The surface this nanobody covers on acylphosphatase has two parts: the exposed face of several beta strands, and a neighbouring loop near the end of the chain. Together they offer a mix of greasy side chains, charges and backbone groups.

Target sequence: MLSRVHIFISGRVQGVFFRSFTRKTAIQLGICGWVRNLRDGRVEVLAEGEKEVLEKFIKKLQIGPEYSKVDDLDITWEDYLGVFKQFIIRY

Starting nanobody: QLQLVESGGGLVQAGGSLRLSCTASGSTYARGWFRQGPGKEREFVASIRFSDGATYYVDSVKGRFTISRDNAKNTLYLQMNSLKSEDTAVYYCAAALDMHQVGKFHWGKGTRVTVSS

In silico complex, binder last:
């Protein structure tokens, strides 16, 4: 089932290569979308793909890169439309 | 603002064909078709991204349904062939306005498709 997931990630998630980790993970899983840092210290992700693959993606984000600490993921499932052609870092 | 108008639904025998249309009142970044069967959640069927023409289909309709467009009429089509009873649903047109689309899509009112055996 094709789906879309909107995620807000809290914790020590900025300045620890979280966005690079997210993009690398998304490319490896064949997921398209984007990731960005928010001014409030969170990381925001919007991604499209197969629901099962997006679930694997979420599990990877819960772990995060080596020097991160993920305190919470706020996850909303949304409808897929094929909007994204690649996975990018937004600034 | 943006209006999406669907047409082309109806009653058809299994194995038959229908073509759905979705005319938009303005520019869209991507448009697609969703369907909601009796007692089921709305599901993605097919879409096209207008910037590069990429198309996407749910696995259950691949090889049977074809999405296409007529830019002069600002109209999206769904050609549905080899219809099955499980294709019975209200079919909705949906649109995204830009590449960063966050939040809800724009939706049409839907057109009913009934496939009988």
């Amino acid at each position: 089932m094709l789906s879309r997931v909107h995620i807000f990630i809290s914790g020590r998630v900025q300045g620890v290569f979280f966005r690079s980790f997210t993009r690398k993970t998304a490319i490896q899983l064949g997921i398209c979308g984007w990731v960005r840092n928010l001014r409030d210290g969170r990381v925001e992700v919007l991604a499209e793909g197969e629901k099962e693959v997006l679930e694997k993606f979420i599990k990877k984000l819960q772990i995060g890169p080596e020097y991160s600490k993920v305190d919470d993921l706020d996850i909303t499932w949304e409808d897929y439309l094929g909007v994204f052609k690649q996975f990018i870092i937004r600034y | 603002q943006l209006q999406l108008v669907e047409s082309g639904g109806g009653l058809v025998q299994a194995g038959g064909s229908l073509r759905l249309s979705c005319t938009a009142s303005g520019s869209t970044y991507a448009r697609g078709w969703f369907r909601q069967g009796p007692g089921k959640e709305r599901e993605f069927v097919a879409s096209i991204r207008f910037s590069d023409g990429a198309t996407y289909y749910v696995d259950s309709v691949k090889g049977r349904f074809t999405i296409s467009r007529d830019n002069a009429k600002n109209t999206l089509y769904l050609q549905m062939n080899s219809l099955k009873s499980e294709d019975t649903a209200v079919y909705y047109c949906a649109a995204a306005l830009d590449m960063h689309q966050v939040g809800k899509f724009h939706w049409g009112k839907g057109t009913r498709v009934t496939v009988s055996s």

Every structure and outcome here comes from prediction, with no affinity measured. Residues are numbered sequentially along each chain, not by an antibody scheme. Each trial makes one or more swaps in the parent, the best binder design so far.

## Trial 1: His100Trp

Problem: Quick check on His100Trp: predicted gain, loss, or wash?

Solution: A large gain, and this becomes the parent. The histidine rests only against target Arg90, while tryptophan also reaches target Trp34 and Ile88. Its broad double ring probably covers a greasy patch that histidine leaves exposed.

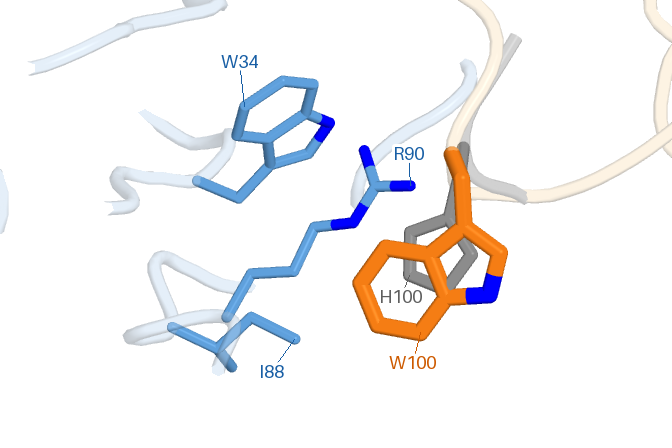
His100Trp, with the old side chain in gray, the new one in orange, and target Trp34, Ile88 and Arg90 in blue. Each close-up shows one of several predicted models, with close polar atoms joined by dashes; some don't hold up in repeat predictions, and the text doesn't count them.

## Trial 2: Phe105Thr

Problem: Would Phe105Thr be expected to make binding worse or better?

Solution: Much worse, so the parent stays. Phenylalanine lies against target Arg4, Asp79 and Leu81. With threonine, the binder cannot be placed reliably, perhaps because so small a side chain cannot fill the ring's space.

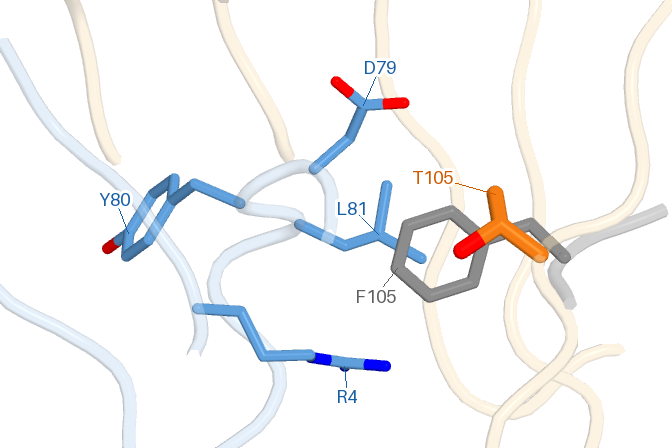
Phe105Thr beside target Arg4, Asp79, Tyr80 and Leu81.

## Trial 3: Arg31Met and Val102Pro

Problem: Where does the Arg31Met and Val102Pro variant stand against the parent in predicted binding?

Solution: Ahead, and both swaps carry forward. Binder position 31 only grazes target Leu81 with either side chain. At 102, proline keeps valine's contact with target His6 and trades target Trp34 for Leu46.

Nearby, binder Met99 gains a backbone hydrogen bond to target Trp34 and a contact with target Phe84, while binder Trp100 gains a backbone hydrogen bond to target Arg90. Proline restricts the backbone and may settle this loop into a better fit, though neither swap is tested alone.

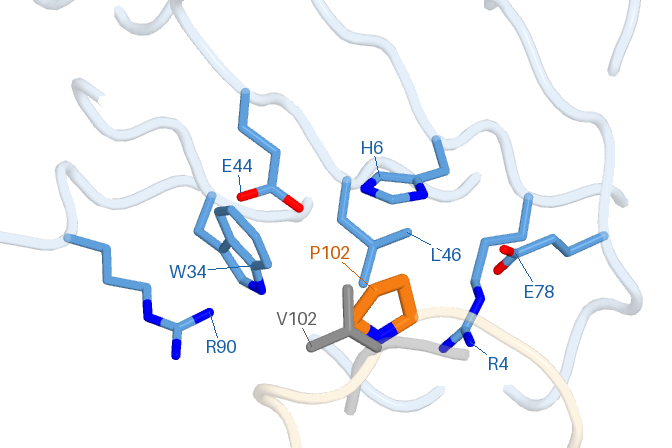
Val102Pro among target residues including His6, Trp34, Leu46 and Arg90.

## Trial 4: Trp100Leu

Problem: Compared with the parent, does Trp100Leu improve modelled binding?

Solution: No, it declines. Leucine keeps the packing and backbone hydrogen bond with target Arg90 but loses target Trp34 and Ile88. Being greasy is apparently not enough without tryptophan's reach.

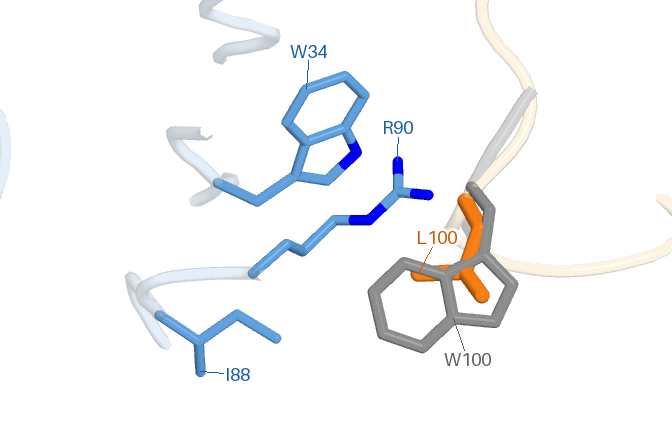
Trp100Leu with target Trp34, Ile88 and Arg90.

## Trial 5: Trp100Asp

Problem: Is Trp100Asp a computed gain, a loss, or a wash?

Solution: A large loss. Aspartate could in principle pair with target Arg90, but no dependable binding arrangement emerges. Giving up the ring that covers target Trp34 and Ile88 is a likely cost.

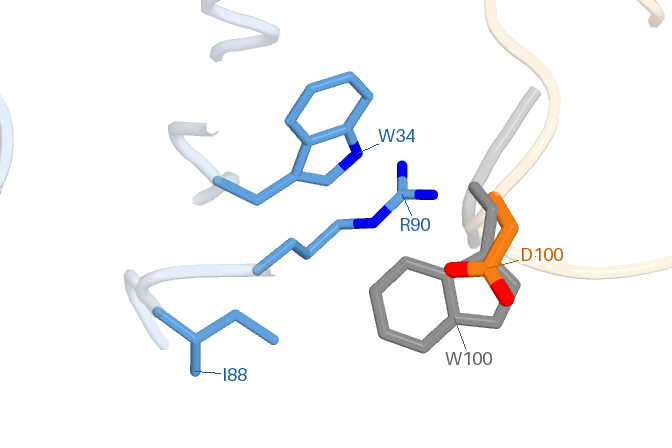
Trp100Asp near target Trp34, Ile88 and Arg90.

## Trial 6: Trp100Ile

Problem: Would Trp100Ile make predicted binding worse or better?

Solution: Worse, so tryptophan stays. Isoleucine still touches target Arg90, but loses the hydrogen bond to it and the packing against target Trp34 and Ile88. Its backbone gains a hydrogen bond to target Trp34 as binder Met99 loses one. Like leucine, it seems too small to span the patch.

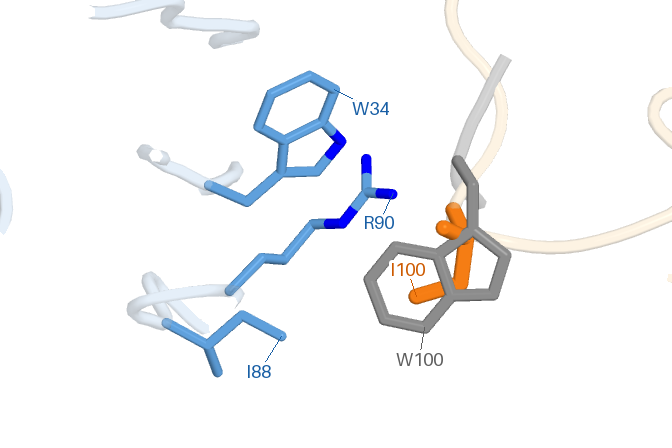
Trp100Ile alongside target Trp34, Ile88 and Arg90.

## Trial 7: Ser47Thr

Problem: Where does the prediction place Ser47Thr relative to the parent?

Solution: Far behind. Both residues touch target Leu81 and hydrogen bond to its backbone. Threonine adds a contact with target Tyr80, while binder Tyr56 loses target Gly82. The extra methyl group may crowd a snug spot, though these contacts hardly explain so large a drop.

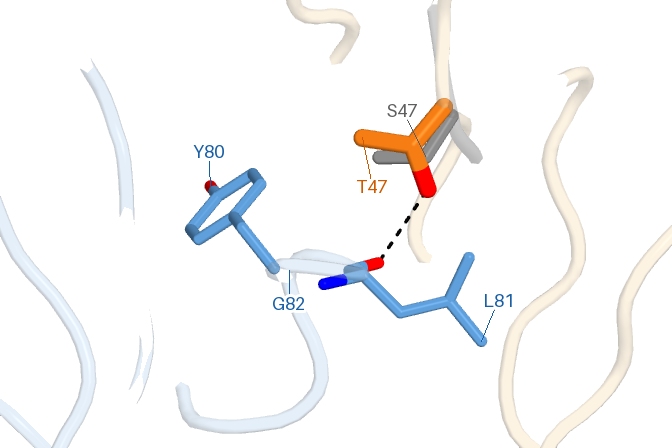
Ser47Thr beside target Tyr80, Leu81 and Gly82.

## Trial 8: Tyr29Asn

Problem: Is Tyr29Asn expected to improve on the parent's binding?

Solution: No, predicted binding falls sharply. Tyrosine leans on target Val83, whereas asparagine finds no lasting contact. Elsewhere, binder Arg49 picks up packing against target Phe84, and binder Met99 loses its hydrogen bond to target Trp34. A short polar amide is probably a poor cover for a hydrophobic valine.

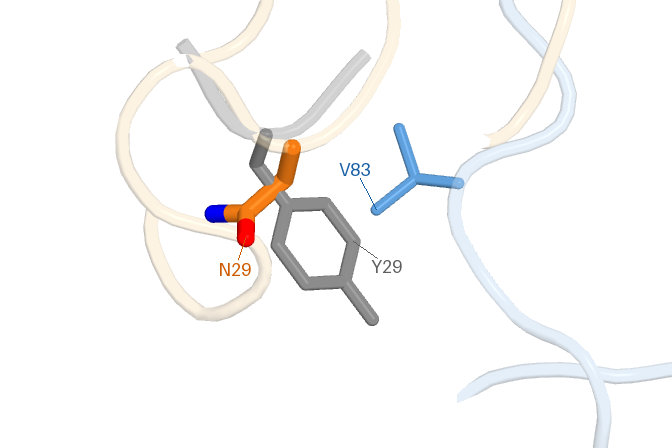
Tyr29Asn with target Val83.

## Trial 9: Arg49Tyr

Problem: A quick look at Arg49Tyr: modelled gain, loss, or wash?

Solution: A large loss. Arginine hydrogen bonds to the backbone of target Gly82 and Phe84 and lies along target Val83 and Lys85. The tyrosine variant gives no trustworthy complex, plausibly because a stiff ring with one hydroxyl cannot replace arginine's several hydrogen bond donors.

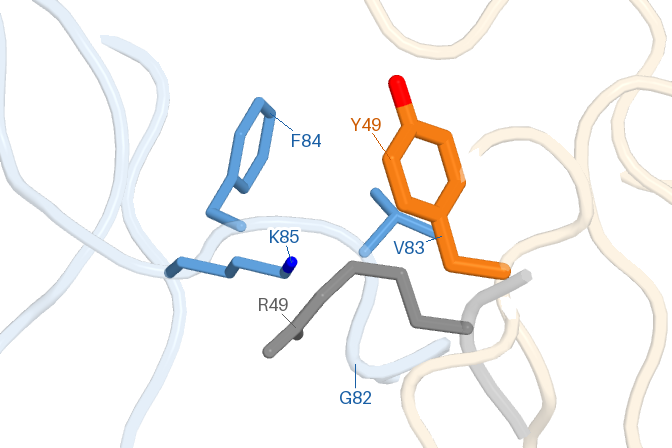
Arg49Tyr next to target Gly82, Val83, Phe84 and Lys85.

## Trial 10: Gly103Ala and Phe105Tyr

Problem: Would Gly103Ala with Phe105Tyr make computed binding worse or better?

Solution: Worse, and neither is kept. Glycine's backbone hydrogen bonds to target Arg4 and Glu78; alanine keeps only the Glu78 bond and packs against that residue. Tyrosine retains phenylalanine's contacts and adds hydrogen bonds to target Arg4 and the backbone of target Asp79. New hydrogen bonds do not guarantee a better design, and either swap could be responsible.

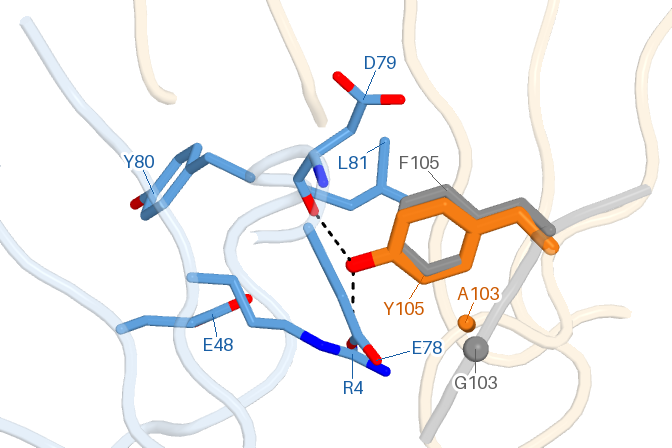
Gly103Ala and Phe105Tyr among target residues including Arg4, Glu78, Asp79 and Leu81.

## Trial 11: Trp100Pro and Gly103Lys

Problem: Where does Trp100Pro with Gly103Lys stand against the parent in modelled binding?

Solution: Far behind. The binder has no reliable placement, so new contacts cannot be read. Proline removes the ring that spans target Trp34, Ile88 and Arg90, and lysine brings bulk and positive charge to where glycine meets target Arg4 and Glu78. Either could hurt.

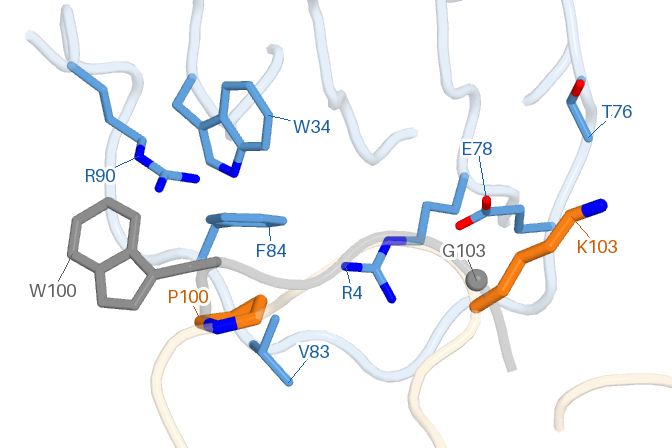
Trp100Pro and Gly103Lys with target residues including Arg4, Trp34, Glu78 and Arg90.

## Trial 12: Phe105His

Problem: Compared with the parent, does Phe105His improve predicted binding?

Solution: Yes, and this becomes the parent. Histidine keeps the packing against target Asp79 and Leu81, gives up target Arg4, and adds a hydrogen bond to the Asp79 backbone. A compact polar ring seems to suit a spot that is part greasy and part charged.

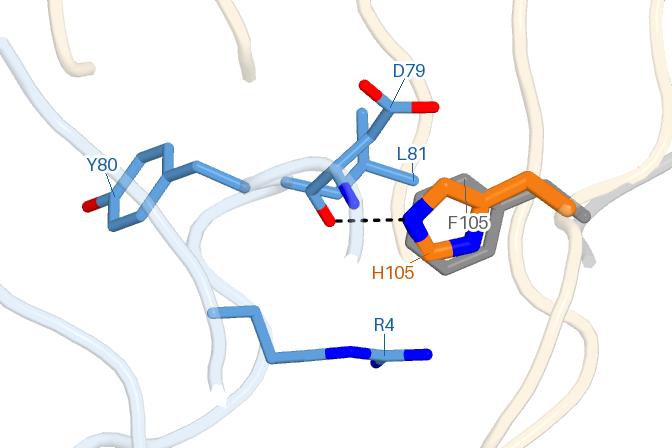
Phe105His beside target Arg4, Asp79, Tyr80 and Leu81.

## Trial 13: Arg49Ile

Problem: Does Arg49Ile come out as a predicted gain, loss, or wash?

Solution: A loss. Isoleucine cannot make arginine's hydrogen bonds and only brushes target Gly82, Val83 and Lys85. Binder Ala30 and Tyr56 also lose contact with target Leu81 and Tyr80, respectively. A new salt bridge between binder Asp52 and target Lys85 apparently does not compensate.

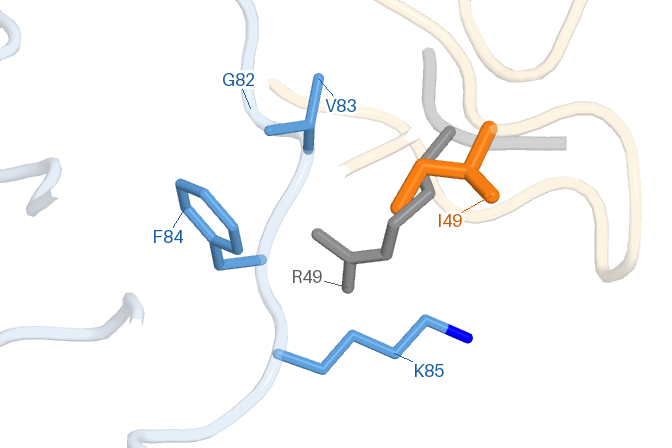
Arg49Ile near target Gly82, Val83, Phe84 and Lys85.

## Trial 14: Trp100Asp

Problem: With His105 now in the parent, would Trp100Asp make expected binding worse or better?

Solution: Worse, though by less than in trial 5. This time the complex can be read: aspartate keeps the packing and backbone hydrogen bond with target Arg90, but forms no salt bridge and loses target Trp34 and Ile88. Coverage again appears to matter more than a matching charge.

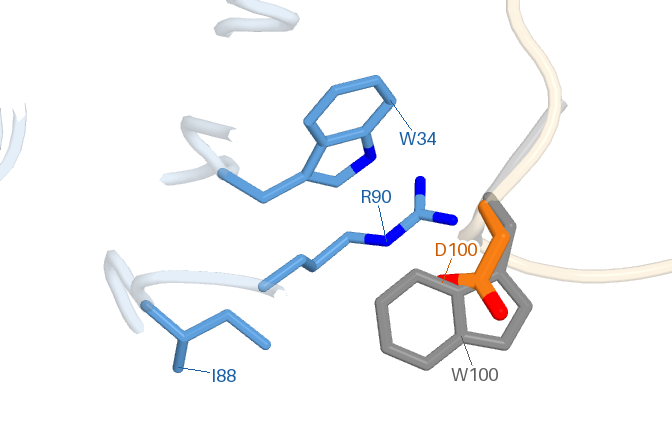
Trp100Asp with target Trp34, Ile88 and Arg90.

## Trial 15: Gln101Tyr

Problem: Where does Gln101Tyr stand relative to the parent in computed binding?

Solution: Behind. Glutamine and tyrosine both merely skim target Arg4 and Leu46, so the contacts do not explain the decline.

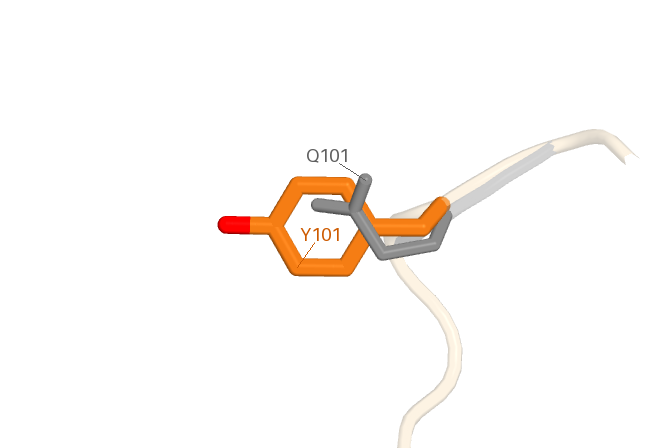
Gln101Tyr, with no target residue close enough to be drawn.

## Trial 16: Ala30Phe and Met99Thr

Problem: Do Ala30Phe and Met99Thr together improve on the parent's predicted binding?

Solution: No, it declines steeply. In the parent, alanine sits against target Leu81, while methionine touches target Phe84 and hydrogen bonds through its backbone to target Trp34. The variant has no convincing docked position. Phenylalanine may be too bulky or threonine too short, but the effects cannot be separated.

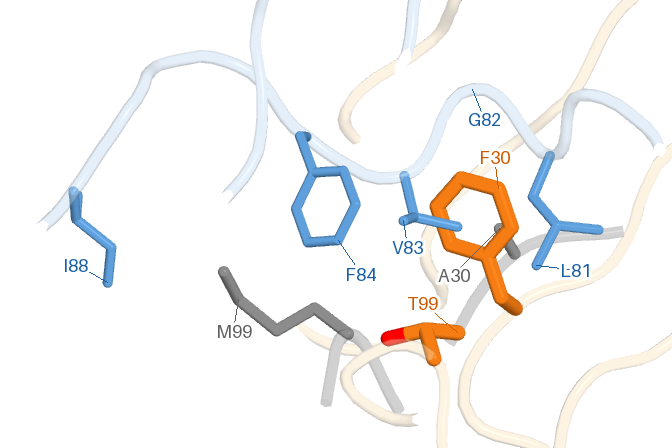
Ala30Phe and Met99Thr with target Leu81, Gly82, Val83, Phe84 and Ile88.

## What this target wants

The best design is the one from trial 12. It carries Arg31Met, His100Trp, Val102Pro and Phe105His, has a confidently modelled interface, and is predicted to bind far better than the start.

Final sequence: QLQLVESGGGLVQAGGSLRLSCTASGSTYAMGWFRQGPGKEREFVASIRFSDGATYYVDSVKGRFTISRDNAKNTLYLQMNSLKSEDTAVYYCAAALDMWQPGKHHWGKGTRVTVSS

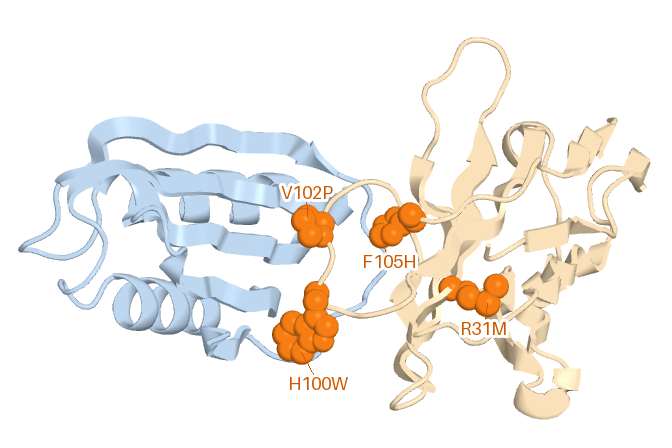
The whole final complex, with the target in pale blue, the binder in pale orange, and side chains that differ from the start as orange spheres.

On the strands, the predictions favor a large aromatic at binder position 100, where tryptophan spans target Trp34, Ile88 and Arg90. Histidine, leucine, isoleucine and aspartate all do less well. Around it, the favored binder loop has Met99 and Gly103 making backbone hydrogen bonds and Pro102 resting on target His6 and Leu46, although these positions change only in paired swaps.

Along the target's loop, they favor a ring at binder 105, with histidine the best tried, to meet target Asp79 and Leu81. They also favor arginine at binder 49 to hydrogen bond with the loop's backbone, a small serine at 47, and tyrosine at 29 to cover target Val83. Binder Arg42 forms a salt bridge with target Asp79, and binder Phe34, Phe44, Tyr56 and Trp107 add aromatic packing, but no trial tests them.

The predictions argue against trading the rings at binder 29, 100 and 105 for smaller non-aromatic side chains, replacing Arg49, or adding bulk at 47 or 101.